Student: What chemical problem does this site on the cyclophilin-type domain of Rhizopus delemar peptidyl-prolyl cis-trans isomerase cyp15 pose?

The target is: LGTSAIIRTTSGDIHMRLFPDAAPKAVENFTTHAKNGYYDNLIFHRVIKGFMIQTGCPFGDGTGGESIWGDDFEDEFSREFRHDRPYTVSMANAGPNTNGSQFFITVAPTTWLDNKHSVFGRVTAGMDVVHSIESAKVDKTNKPLDDIKIINIDI

The starting 66-residue minibinder is: MSELAKDVLKLITKKGFDYLEFELVQGYLEDPDALIEKGRESARKILKFIVEDPKDRKRFIKLKNQ

Tutor: A binder has to cover greasy, partly aromatic surface while satisfying the charged and polar groups beside it, which water would otherwise solvate. Every structure and binding effect we discuss is computed, not measured.

Student: The first round changes two binder loop residues: D18, which forms a salt bridge with target R46, and A34, which rests on target W112. What do D18F and A34W do to affinity?

Tutor: They lower predicted affinity sharply, leaving no reliable pose. Lost charge pairing or added bulk could be responsible, but neither swap is isolated. The start remains the incumbent, our best design so far.

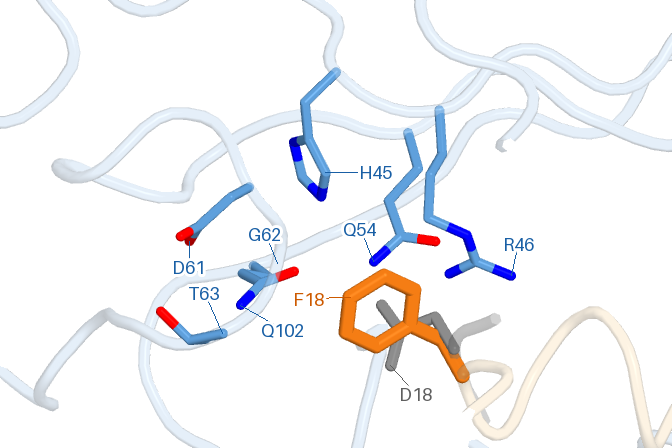
D18F is shown near target R46, Q54 and D61, with the old side chain gray, the new one orange and target residues blue. The close-ups each come from a single predicted structure, whose polar contacts are dashed; only those that persist from model to model count as bonds in the text.

Student: Binder G27, in helix 2, grazes target W112. If G27F were made, would binding suffer?

Tutor: Yes, badly, by prediction. No convincing complex emerges, perhaps because a ring cannot fit where the helix passes that tryptophan.

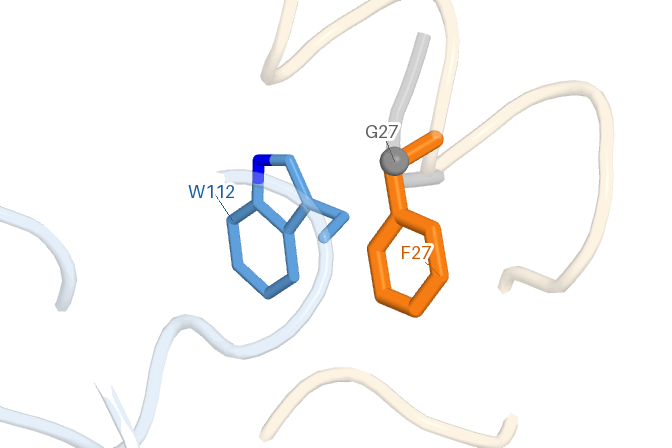
G27F is shown beside target W112.

Student: Binder E21, in helix 2, lies against target I48, pairs with R46 and hydrogen-bonds to N142. What does E21A do to affinity?

Tutor: It greatly reduces predicted affinity, and the binder's placement becomes uncertain. Alanine can make neither polar interaction, which suggests they help anchor the helix.

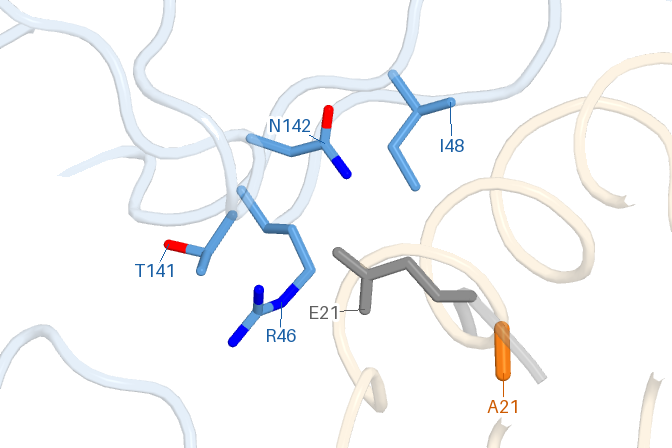
E21A is overlaid on the earlier pose, near target R46, I48 and N142.

Student: Binder loop residue F17 leans on target T141. Should F17L bind worse than the incumbent?

Tutor: No, it is predicted to bind better and becomes the incumbent. Leucine still touches T141, so the contacts don't explain the gain.

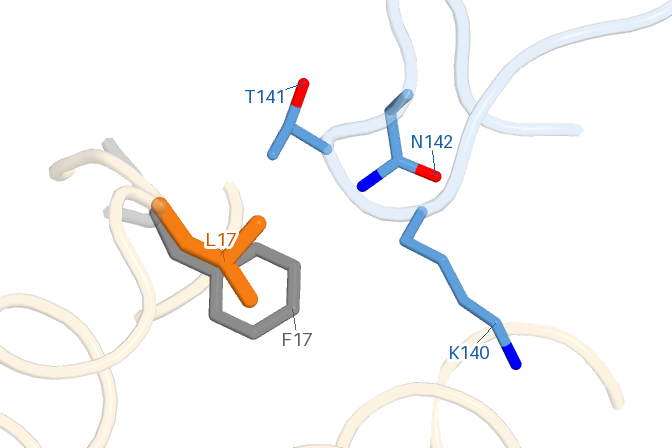
F17L is shown with target K140, T141 and N142.

Student: Binder E21 has its salt bridge to target R46, while L24, also in helix 2, meets target F51 and W112. Is E21Q with L24Y neutral?

Tutor: No, it is modelled as detrimental. Glutamine keeps the hydrogen bond to target N142 but loses the salt bridge, and tyrosine adds target I48. Binder E23 also loses its backbone hydrogen bond to target W112. The missing charge may matter, though either swap could be responsible.

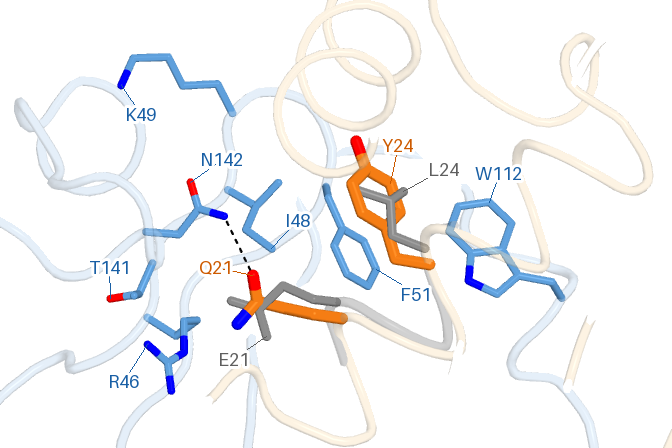
E21Q and L24Y are shown among target R46, I48, F51, W112 and N142.

Student: Binder loop residue G16 brushes target T141, and K38, in helix 3, lies against target K49 and G50. What do G16S and K38I do to affinity?

Tutor: Computed affinity falls steeply. Serine finds no steady partner, isoleucine keeps lysine's contacts, and binder I36 loses target G50. The loop may need glycine, or the helix may dislike isoleucine's branching near the backbone.

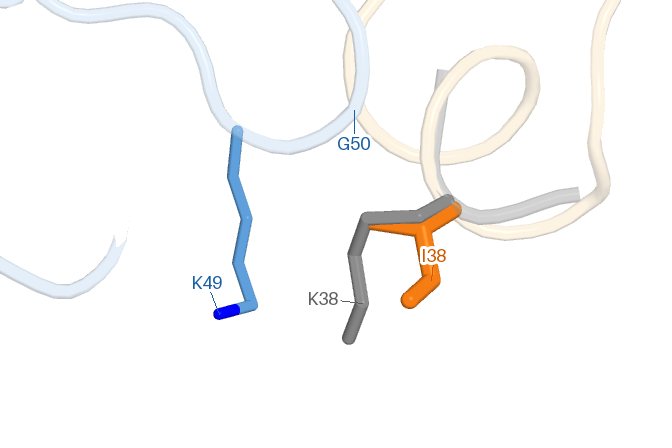
K38I is shown beside target K49 and G50.

Student: Binder G39, in helix 3, only skims target K49 and G50. Would binding suffer with G39M?

Tutor: Yes, the predicted loss is large, with no dependable pose. There may be no room for a side chain so near the target loop.

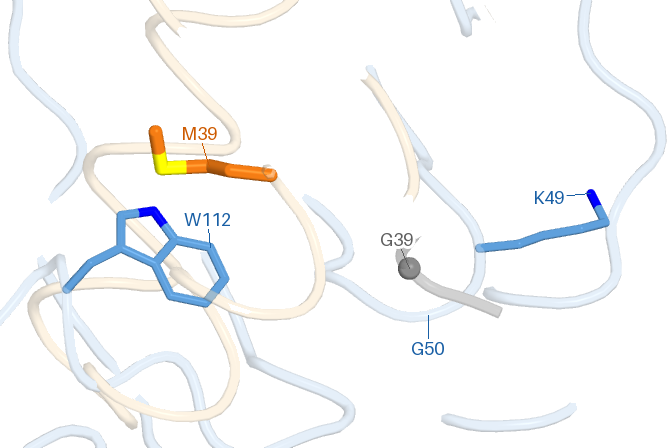
G39M is overlaid on the earlier pose, near target K49, G50 and W112.

Student: At that same lightly touching glycine, what does G39N do to affinity?

Tutor: It greatly reduces modelled affinity. Asparagine hydrogen-bonds to the backbone of target G50 and reaches W112, but that tryptophan loses its contact with binder A34 and its backbone hydrogen bond with binder E23. Accommodating a side chain here seems to disturb the surrounding fit.

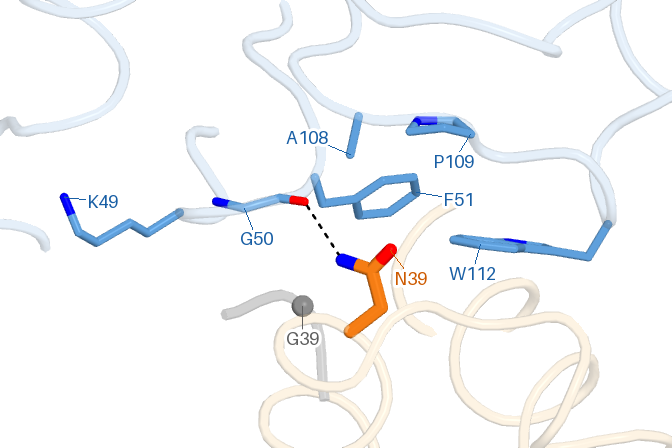
G39N is shown with target K49, G50 and W112.

Student: Binder E23, in helix 2, has that backbone bond, and also touches target L113, pairs with K116 and hydrogen-bonds to H117. Should E23Q bind worse than the incumbent?

Tutor: Yes, far worse by prediction, and no trustworthy arrangement appears. Glutamine is nearly the same size, so the carboxylate's charge and hydrogen bonding probably matter.

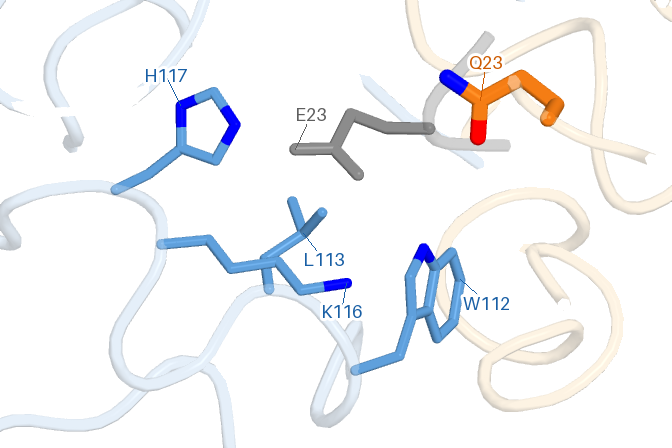
E23Q is overlaid on the earlier pose, near target W112, L113, K116 and H117.

Student: Binder loop residue L35 sits against target W112. Is L35E neutral?

Tutor: No, it is predicted to be very harmful, leaving the pose unresolved. Putting a charge against the tryptophan likely costs hydration and sacrifices greasy contact.

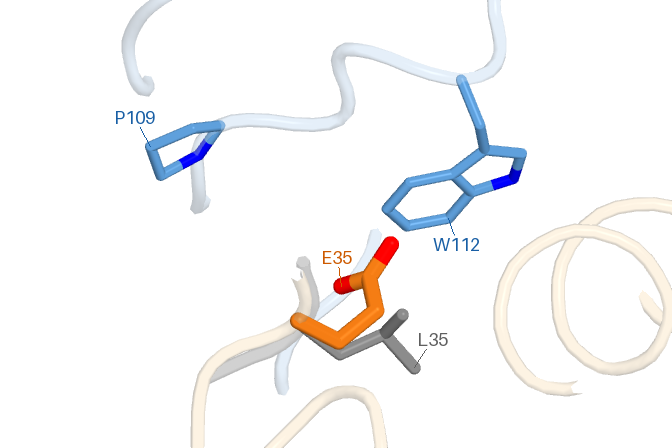
L35E is overlaid on the earlier pose, near target P109 and W112.

Student: Binder F49, in helix 3, rests on target K140. What does F49D do to affinity?

Tutor: It lowers expected affinity a great deal. Aspartate still touches K140 but forms no salt bridge, and binder L17 loses target T141. The ring may suit lysine's hydrocarbon stem better than a short acid does.

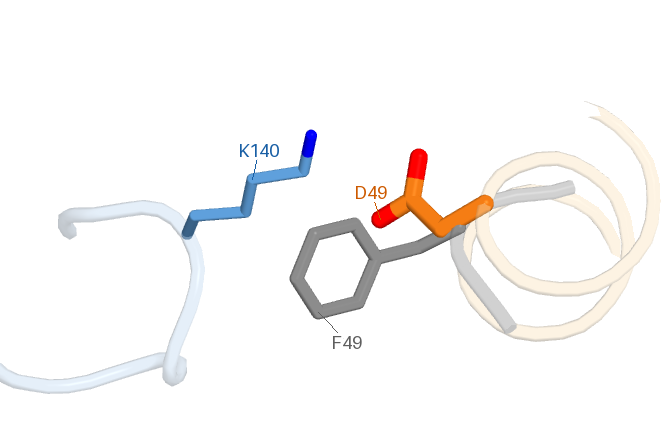
F49D is shown beside target K140.

Student: Back at binder G16, with its faint touch on target T141, would G16Q make binding suffer?

Tutor: Yes, severely in the model, which finds no convincing placement. Glycine may allow a loop shape that other residues resist, which also fits the round containing G16S.

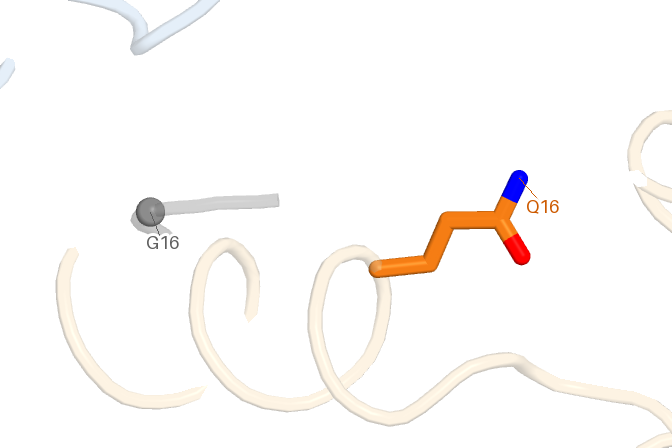
G16Q is overlaid on the earlier pose, with no target residue close enough to draw.

Student: Binder D18 pairs with target R46, and binder K38 lies against target K49 and G50. What do D18G and K38L do to affinity?

Tutor: They raise predicted affinity, and both join the incumbent. Glycine gives up the salt bridge and only grazes R46, while leucine keeps lysine's contacts. Glycine might relax the loop, or leucine might remove repulsion from target K49 while suiting a helix better than isoleucine. Neither can be credited alone.

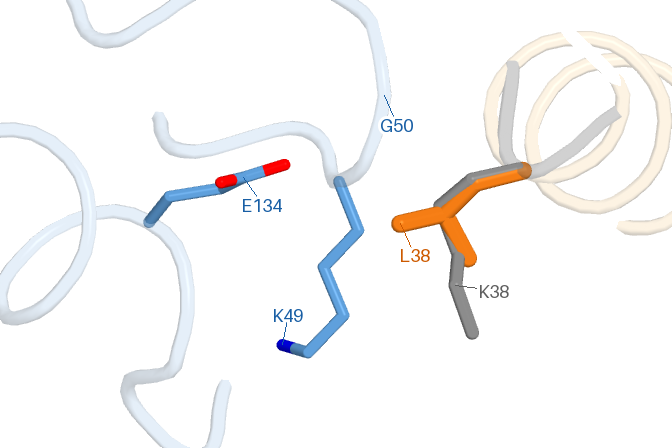
K38L is shown with target K49, G50 and E134.

Student: Binder L47, in helix 3, has no lasting contact with the target. Should L47I bind worse than the incumbent?

Tutor: No, it is expected to bind better and is carried forward. Isoleucine has no steady target partner either, so the contacts offer no explanation.

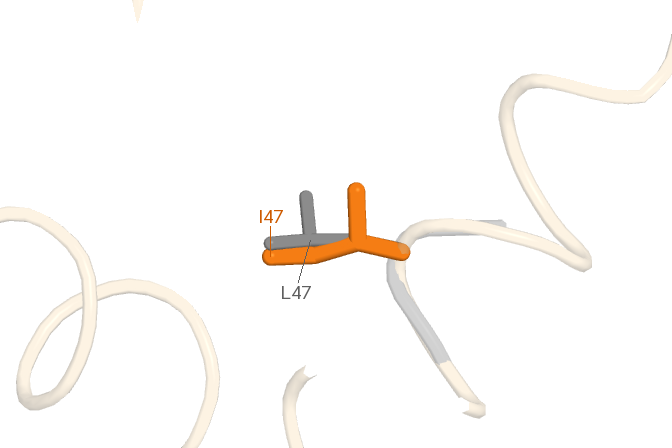
L47I is shown with no target residue close enough to draw.

Student: Binder E21 engages target R46, I48 and N142, while binder L38 covers target K49 and G50. Is E21Y with L38Y neutral?

Tutor: No, it is computed to be strongly detrimental. Binder Y21 hydrogen-bonds to target N142 and the T141 backbone but lacks the salt bridge. Binder Y38 loses target G50, and binder L24 loses target W112. This fits a need for charge at position 21, though the swaps aren't separated.

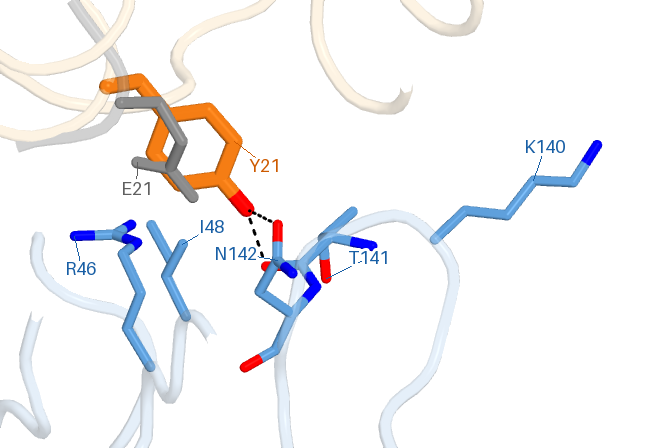
E21Y is shown among target R46, I48, T141 and N142.

Student: Binder L24 meets target F51 and W112, and binder G39 skims target K49 and G50. What do L24F and G39S do to affinity?

Tutor: Predicted affinity drops sharply. Phenylalanine adds target I48 and serine hydrogen-bonds to the backbone of target G50, but binder A34 and I36 lose target W112 and G50, respectively. Either larger residue could be nudging the binder's loop away.

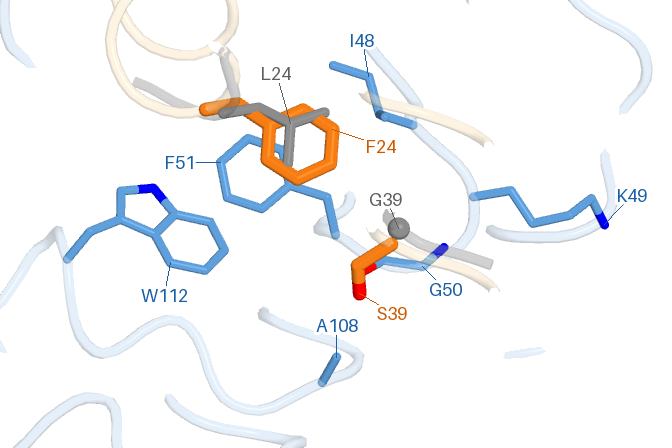
L24F and G39S are shown with target I48, G50, F51 and W112.

Student: Binder L20, in helix 2, nestles among target F51, M52, Q54, A92 and F104. Would binding suffer with L20R, plus G39A at the glycine skimming target K49 and G50?

Tutor: Yes, heavily by prediction, with no credible pose. Burying a charge in that mostly greasy pocket is probably costly, although alanine may also crowd the target loop.

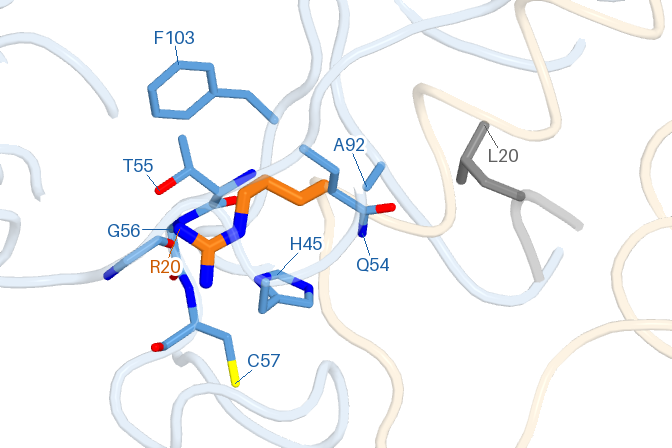
L20R is overlaid on the earlier pose, near target H45, Q54, A92 and F103.

Student: Binder G18 now scarcely reaches target R46. What does G18Q do to affinity?

Tutor: It greatly reduces computed affinity. Yet glutamine touches target R46 and G62 and hydrogen-bonds to R46 and the D61 backbone. Those gains don't explain the loss; perhaps the loop benefits from glycine's backbone freedom.

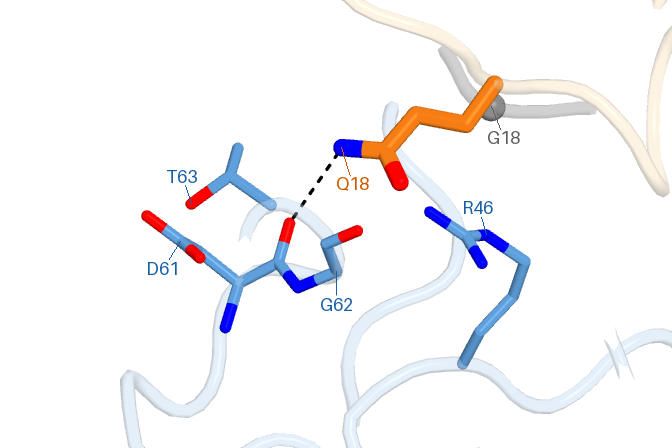
G18Q is shown with target R46, D61 and G62.

Student: Binder I46, in helix 3, lightly contacts target I48 and N142. Should I46N bind worse than the incumbent?

Tutor: Yes, far worse in the model, with no settled placement. Isoleucine may support the binder's own hydrophobic packing, which polar asparagine would weaken.

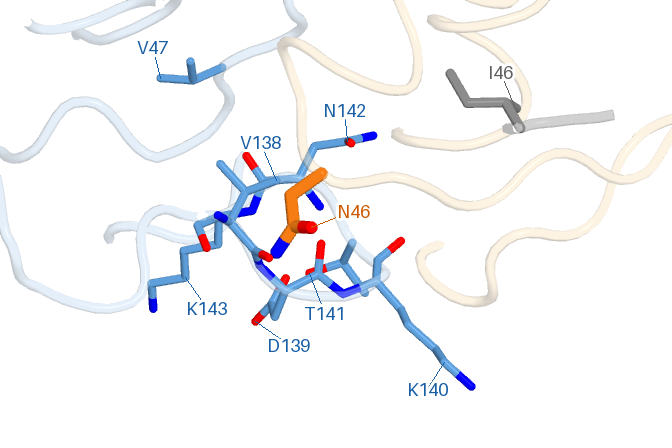
I46N is overlaid on the earlier pose, near target V47, K140 and N142.

Student: Which design comes out best overall?

Tutor: The one carrying F17L, D18G, K38L and L47I. It is predicted to bind far better than the start, with a confidently modelled interface.

Its sequence is: MSELAKDVLKLITKKGLGYLEFELVQGYLEDPDALIELGRESARKIIKFIVEDPKDRKRFIKLKNQ

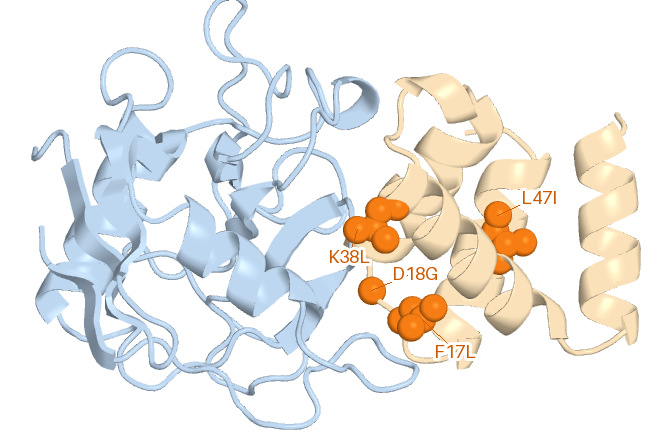
The final complex is shown with the target pale blue, the binder pale orange and side chains that differ from the start as orange spheres.

Student: So what does this target want from a binder?

Tutor: The predictions favor a helix with greasy side chains flanked by acids. Binder L20 fills the pocket around target F51, M52 and F104, and binder L24 covers target F51 and W112. Binder E21 pairs with target R46 and hydrogen-bonds to N142, while binder E23 bonds to target W112 and H117. Every variant replacing either glutamate fares worse, although the final design lacks the starting salt bridge to target K116.

Around that center, the favored design is mostly nonpolar: binder A34 and L35 on target W112, binder I36 and L38 by target G50, binder L17 on target T141, and binder F49 on target K140. Binder Y19 lies along target N93 to G95, and binder S42 hydrogen-bonds to the backbone of target K49, but no round tests them.

The predictions also favor glycine at binder positions 16, 18, 27 and 39, and isoleucine at 46 and 47. They argue against acids at 35 and 49 and, from paired swaps only, against arginine at 20 and aromatic rings at 24. Extra hydrogen bonds are no guarantee of better predicted binding here, especially when a glycine is given up to make them.